Mutations in a minibinder against the sulfite reductase flavoprotein

The target was the sulfite reductase [NADPH] flavoprotein alpha-component from Alphaproteobacteria, represented by this sequence: MNIAILFGTETGNAEMLAEDISSALEDEHQTRFANLQDTGPSELRDAELNIIVCSSYGDGELPASAKPFADRLREEQTDLDGVRFAMFGLGDGEYATTFGHGSMKLAEMLIGRGAEIVGERLVHDASGDDLPEDIAIPWAEAILASGNAAAASTAE

The starting design was a minibinder of 94 residues: NNPGILPYTEQFREMIEIQKKEVEERSDVPEDKKEEIKKILDEAKNPKEVKDLLKERGFDLDKLPEPAEGYISEEFLGQSIKNRLMELLDYLAN

Structure prediction before any mutation:
């Protein structure tokens, strides 16, 4: 499968997690790895699935490297019909009212332009007891296995 | 304090070492309280355990006033717990 692994980060941790996901998938898939700040909205059409890792900043705002992408999406009103994406968030549960809102806002923007979210959006809690890669990699693999399993089941 | 590129397990350990030094530097906090807190920091394996052990030993972070400010990245493992620990030290100070 042709998969884009895209990230929005403030401090580099979302980039590191996106790299871990890309490395875990590259044996079985064609993967590319890119910062959202260097990604035009129409480039989401170039992949069969876009896996997006997006952190939160401050009061649930988008991180710095996701803002240029979001601004272009608003300004250009890019049509994302036929685009498929999965969303993984980085957040901090100590900020309960805004927990994971960066990735939530980005997912809502993409859906609002016609993109289809695949799987459940999960958010890692920086105040929790898990490492982000320990939940993100199985999550990504499950999304891809569900797609493959669903395709195999329906190919009667 | 800028651990942004380190693997997450190393980020937690780095945060712990910084926090222990900050506790040691608080001459306005009773020594017995500082020793208890440093022992907890040595025992915890993740940010949740820091909070849970503190609560178990009489230092419930959830009973402190919430921070008044802070646009911070929510990417750093344990950053909010670190900030609450600094408030705890202020509360324990003379």
């Amino acid at each position: 499968m042709n998969i884009a692994i895209l990230f929005g980060t403030e401090t580099g941790n979302a980039e590191m997690l996106a790299e871990d996901i890309s490395s875990a998938l590259e044996d079985e898939h064609q993967t590319r790895f890119a910062n959202l700040q260097d990604t035009g909205p129409s480039e989401l059409r170039d992949a069969e699935l876009n896996i997006i890792v997006c952190s939160s900043y401050g009061d649930g705002e988008l991180p710095a490297s996701a803002k240029p992408f979001a601004d272009r999406l608003r300004e250009e009103q890019t049509d994302l019909d036929g685009v498929r994406f999965a969303m993984f968030g980085l957040g901090d549960g100590e900020y309960a009212t805004t927990f994971g809102h960066g990735s939530m806002k980005l997912a809502e923007m993409l859906i609002g332009r016609g993109a289809e979210i695949v799987g459940e959006r999960l958010v890692h809690d920086a105040s929790g007891d898990d490492l982000p890669e320990d939940i993100a990699i199985p999550w990504a693999e499950a999304i891809l296995a569900s797609g493959n399993a669903a395709a195999a089941s329906t190919a009667e | 304090n800028n651990p942004g590129i380190l693997p997450y397990t190393e980020q937690f350990r780095e945060m712990i070492e910084i926090q222990k030094k900050e506790v040691e530097e608080r001459s306005d906090v009773p020594e017995d309280k500082k020793e208890e807190i440093k022992k907890i920091l040595d025992e915890a394996k993740n940010p949740k355990e820091v909070k849970d052990l503190l609560k178990e030993r009489g230092f419930d972070l959830d009973k402190l006033p919430e921070p008044a400010e802070g646009y911070i990245s929510e990417e750093f493992l344990g950053q909010s717990i670190k900030n609450r620990l600094m408030e705890l030290l202020d509360y324990l100070a003379n």

The site consisted mainly of target loops, spanning T9 to G12, S56 to D59, D92 to T98 and A126 to L131. These offered exposed backbone, hydroxyl groups and several acidic side chains. All structures and outcomes below are computed predictions that have not been tested by experiment. Each variant was made from the best design so far, the incumbent, and compared with it. Mutations always refer to the binder.

K51Y replaced a lysine in helix 3 that lay against target E94 and formed a salt bridge with it. Against the incumbent, the variant was predicted to lose on binding by a wide margin. It could not be placed reliably on the target. Tyrosine carries no positive charge, so the loss of a partner for the acidic side chain was a plausible cause.

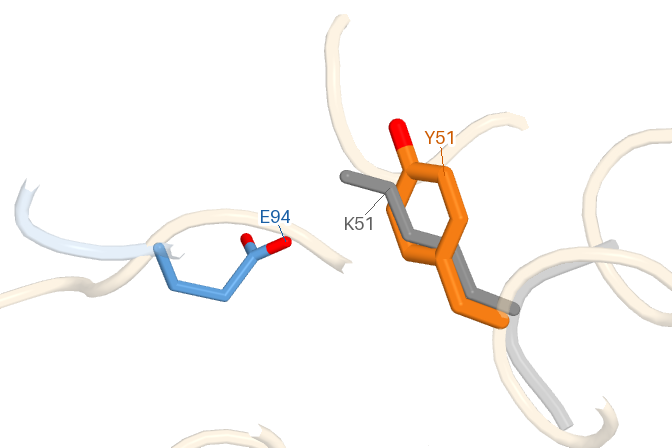
K51Y is laid onto the incumbent's pose near target E94, with the old side chain gray, the new one orange and the target blue. The close-ups each come from a single predicted structure, whose polar contacts are dashed; the description keeps to bonds found in a majority of the models.

P47I changed a proline in helix 3 that rested on target S127. The incumbent was predicted to remain by far the better binder. No dependable complex emerged, perhaps because the compact ring had shaped the turn from which neighboring binder K48 hydrogen bonded to the target backbone.

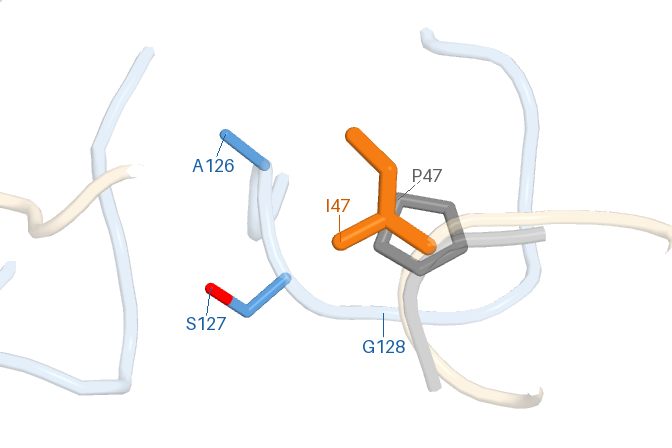
P47I is overlaid on the incumbent's pose beside target A126, S127 and G128.

E75N altered a loop glutamate that hydrogen bonded to target T9, T11 and S55 and to the backbone of target E10, T11 and A14. The mutation severely impaired predicted binding and left the binder's position uncertain. A pocket of hydroxyls and backbone amides suits a carboxylate, and the shorter, neutral asparagine probably could not satisfy it.

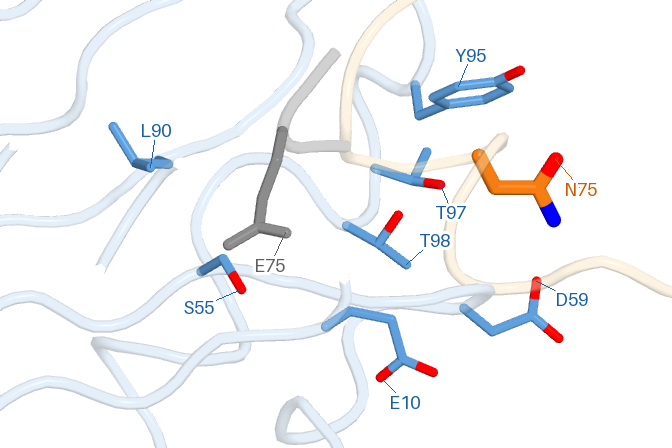
E75N is shown in the incumbent's pose among target residues including E10, S55 and L90.

Y8L exchanged a tyrosine in helix 1 that contacted target N13, M16 and P132. The predicted effect was much weaker binding. The variant had no well-defined placement, which suggested that leucine, although hydrophobic, could not cover this patch as the broad aromatic ring had.

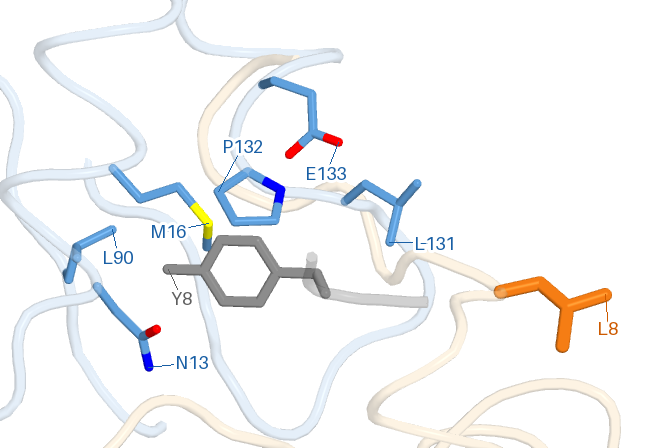
Y8L is laid onto the incumbent's pose near target N13, M16, L131 and P132.

E75M replaced the glutamate held by the target's T9 to A14 segment and S55. With methionine introduced, predicted affinity fell sharply, and no credible bound arrangement was found. Methionine has comparable reach but is a poor hydrogen bond partner. Together with E75N, this pointed to a need for the carboxylate itself.

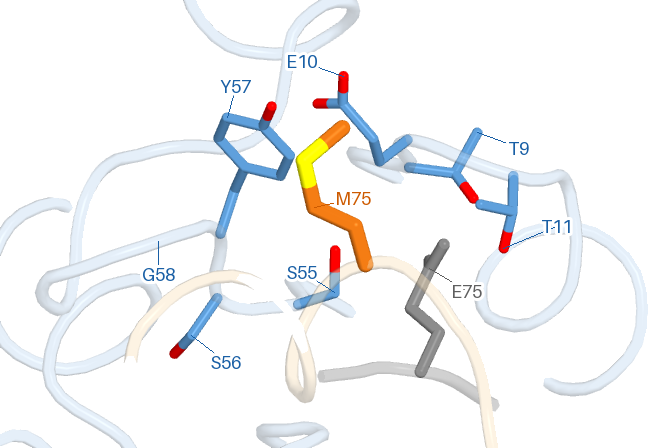
E75M is overlaid on the incumbent's pose with target T9, E10, T11 and S55.

S80Y changed a serine in helix 4 that hydrogen bonded to target D92 and S127 while nestling against target E94 and Y95. Compared with the incumbent, it was expected to lose heavily on binding. Its contacts could not be assigned, but a bulky ring would probably crowd a space where a small hydroxyl had bridged neighboring target loops.

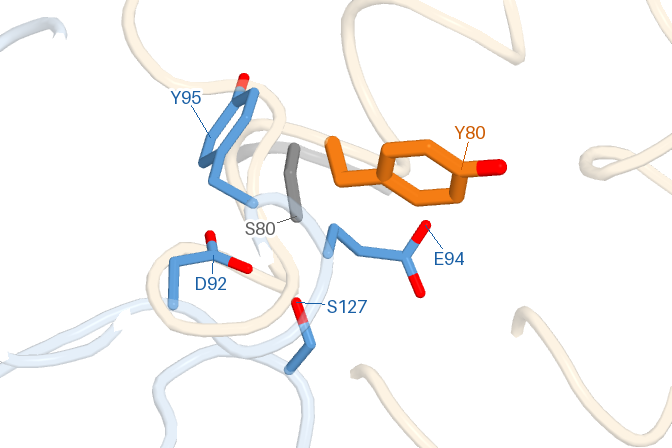
S80Y is shown in the incumbent's pose with target D92, E94, Y95 and S127.

E74D shortened a loop glutamate that lay along target S56, G91, D92 and Y95 and hydrogen bonded to the backbones of S56 and D92. The incumbent was predicted to be much the better binder, and the variant found no settled position. Because the charge was unchanged, lost reach was the likeliest explanation.

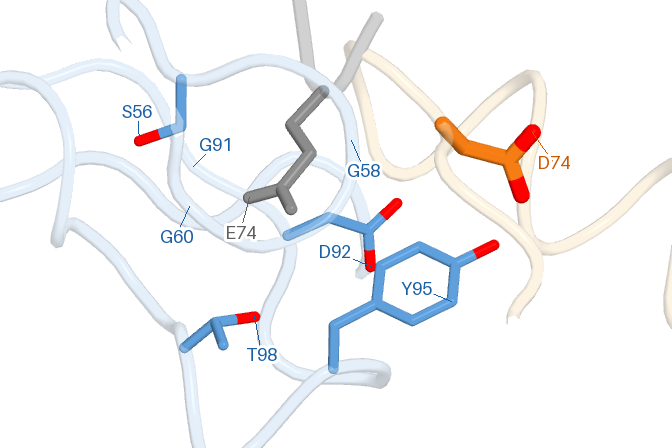
E74D is laid onto the incumbent's pose near target S56, G91, D92 and Y95.

Y71N replaced a loop tyrosine that leaned on target G58. The mutation greatly impaired modelled binding, leaving no trustworthy complex to inspect. The tyrosine's modest contact did not explain so large an effect.

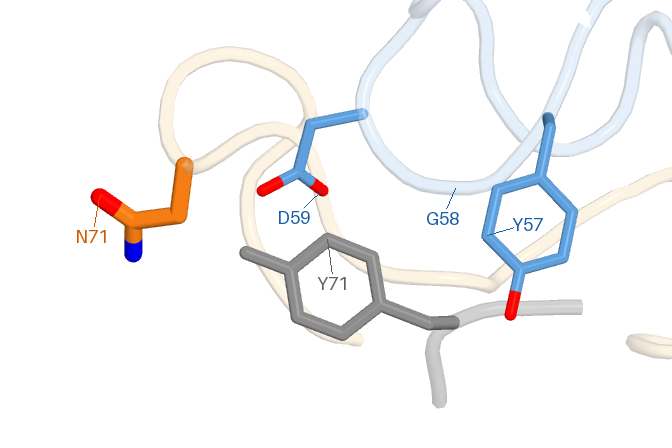
Y71N is overlaid on the incumbent's pose beside target Y57, G58 and D59.

E74R reversed the charge of the glutamate lying along target S56, G91, D92 and Y95. The predicted effect was stronger binding, and this variant became the incumbent. Arginine kept that packing and the backbone bond to target S56. It gave up the hydrogen bond to target D92 but formed others with the backbone of target G58 and the backbone and side chain of target T98. Its length, hydrogen bond donors and positive charge probably all suited this acidic region.

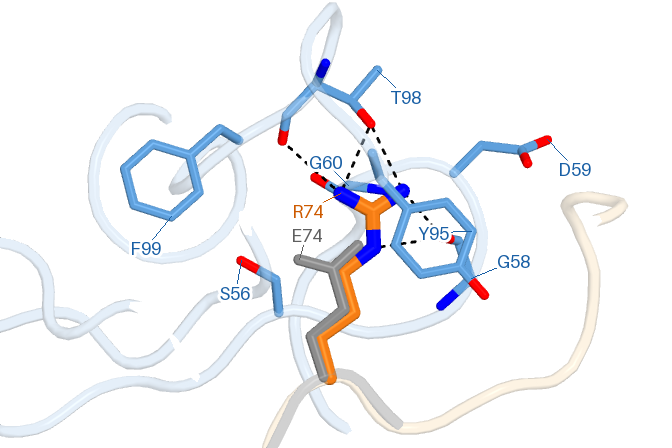
E74R is shown with target residues including S56, G58, Y95 and T98.

E66P/Y71E/I72G changed the binder's long interface loop. In the incumbent, E66 only grazed target E94, Y95 and A96, Y71 rested on target Y57, and I72 touched target Y95 while sharing a backbone hydrogen bond with target G58. With these mutations introduced, predicted affinity rose, and all were carried forward. P66 made no lasting target contact, E71 still lay against target Y57, and G72 kept the bond to target G58 while adding one from its backbone to Y57. Binder R74 settled against target G58 and lost its bonds to target T98. Glycine may have let the loop fit more closely, but this variant alone could not assign the credit.

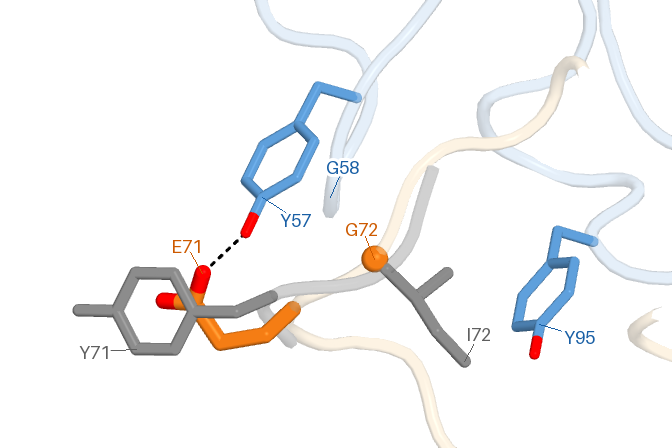
I72G and Y71E are shown with target Y57, G58 and Y95.

G72I restored isoleucine where the glycine backbone bonded to target Y57 and G58. Against the incumbent, it was predicted to lose badly on binding, and its placement was unreliable. This supported a role for glycine in the revised loop. Earlier designs had accommodated isoleucine, so the preference probably depended on binder P66, E71 or both.

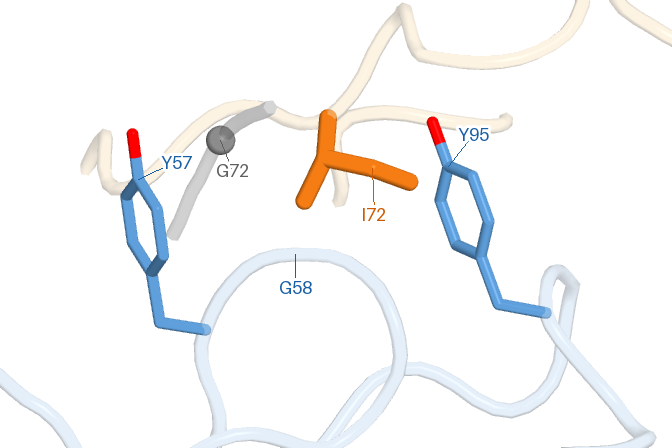
G72I is laid onto the incumbent's pose near target Y57, G58 and Y95.

R74N replaced the arginine that contacted target S56, G58, G91, D92 and Y95 and bonded to the backbones of S56 and G58. The incumbent was expected to remain far the better binder. No reliable interface was obtained, and asparagine, like aspartate before it, was probably too short to span these loops.

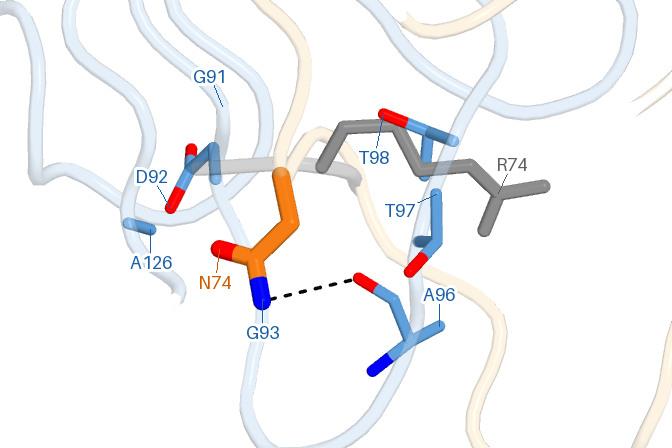
R74N is shown with target residues including G91, D92, T97 and T98.

R74L put leucine in place of the same arginine, between target S56 and G58 on one side and G91, D92 and Y95 on the other. It strongly impaired predicted binding, and the bound position was unresolved. Hydrophobic bulk apparently did not suffice in a shorter, branched side chain that could not hydrogen bond.

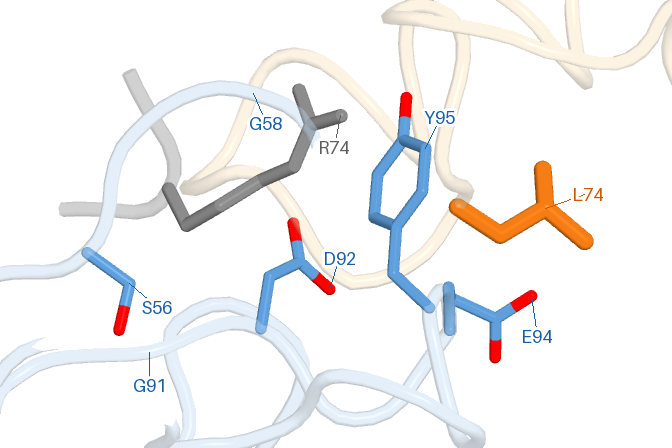
R74L is overlaid on the incumbent's pose with target S56, G58, D92 and Y95.

N46S/E71K/R74K altered loop residues that touched, respectively, target D129, target Y57 and the cleft between target S56 and Y95. The computed effect was far weaker binding. S46 gained a hydrogen bond to target D129 and K74 kept most of the arginine's contacts, but K71 only brushed target Y57 and G58. Hydrogen bonds were also lost from binder Y8 to target N13, binder G72 to target Y57, and binder E75 to target A14. The interface seemed to have loosened in several places, and no single mutation could be blamed.

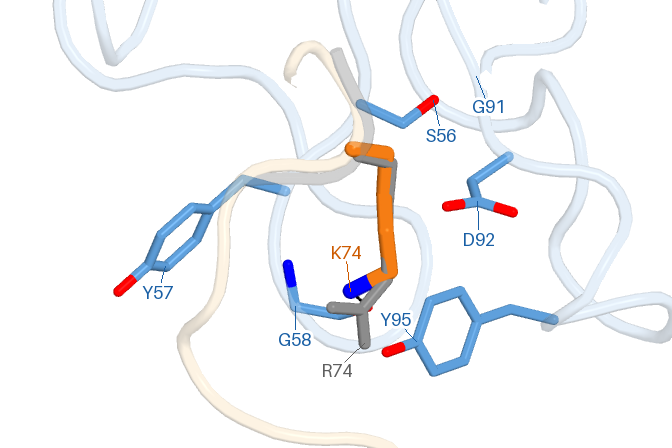
R74K is shown with target S56, Y57, G58, G91, D92 and Y95.

G70D replaced a loop glycine whose backbone hydrogen bonded to target D59. With aspartate introduced, computed affinity fell steeply, and no convincing complex formed. The new carboxylate may have been repelled by target D59, or the loop may have needed a backbone shape that favors glycine.

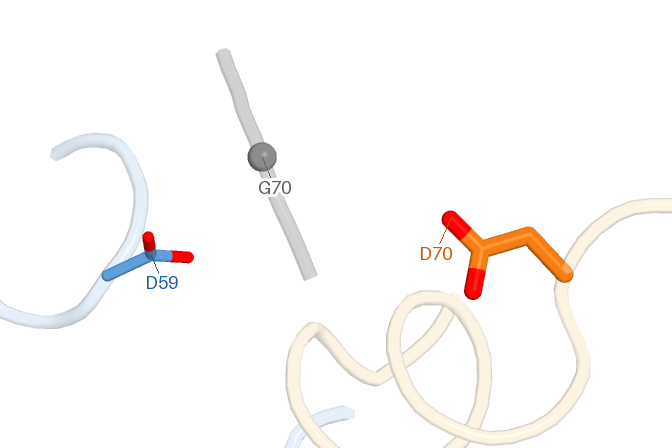
G70D is laid onto the incumbent's pose beside target D59.

R74M exchanged the arginine that ran past target G91, D92 and Y95 and bonded to the backbones of target S56 and G58. Against the incumbent, it was predicted to lose on binding, though by less than R74N or R74L. Methionine still lay along target S56, G91, D92 and Y95 but lacked the arginine's hydrogen bonds. Binder G72 lost its bond to target Y57, while binder E75 gained one to the backbone of target G12. A long, unbranched chain thus appeared to preserve most of the packing without replacing the polar contacts.

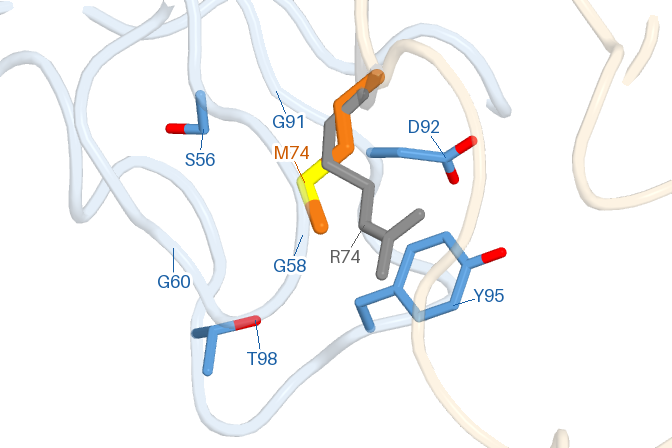
R74M is shown with target residues including S56, G58, G91, D92 and Y95.

L77P changed a loop leucine that sat against target A126. The variant was predicted to outperform the incumbent as a binder and took its place. Proline made only glancing contact with target N13 and A126. Binder Y8 gained contact with target H124 and lost its contacts with target N13 and M16, while binder E75 came to rest against target T9. Proline's own contacts did not explain the gain, although it may have stiffened the loop between binder E75 and G78 in a favorable shape.

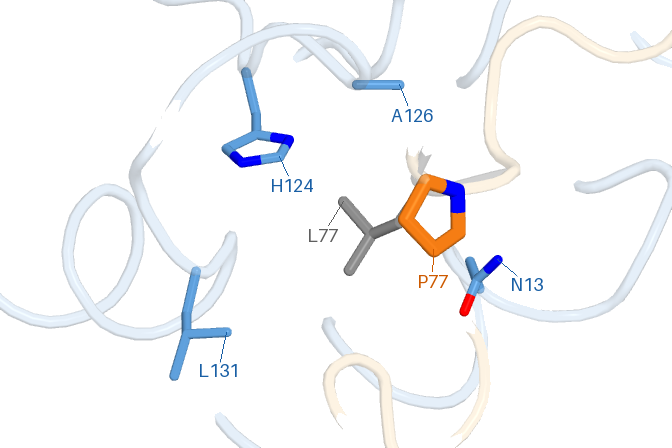
L77P is shown with target N13, H124, A126 and L131.

The best design overall carried E66P/Y71E/I72G/E74R/L77P and was predicted to bind far better than the start. Its sequence was: NNPGILPYTEQFREMIEIQKKEVEERSDVPEDKKEEIKKILDEAKNPKEVKDLLKERGFDLDKLPPPAEGEGSREFPGQSIKNRLMELLDYLAN

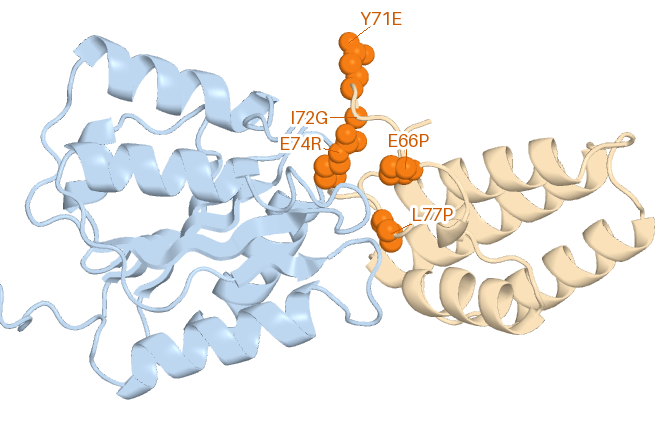
The final complex is shown with the target pale blue, the binder pale orange and the side chains that differ from the start as orange spheres.

The predictions favored a binder that laid an extended loop across the target's exposed backbone. Binder position 75 called for glutamate, whose carboxylate fitted the pocket formed by target T9 to A14 and S55. Position 74 did best with arginine, which combined a long reach beside target Y95 with a hydrogen bond to target G58. Around these anchors, backbone shape appeared to matter, with glycine preferred at 70, glycine at 72 in the company of P66 and E71, and proline at 77. Beyond the loop, the models favored an aromatic residue at binder position 8, proline at 47, a positive charge at 51 facing target E94, and a small hydroxyl at 80 between target D92 and S127, although each was compared with only one alternative. They argued against neutral replacements at 75, short or branched side chains at 74, bulk at 80, aspartate at 70 beside target D59 and, in the starting loop, asparagine at 71.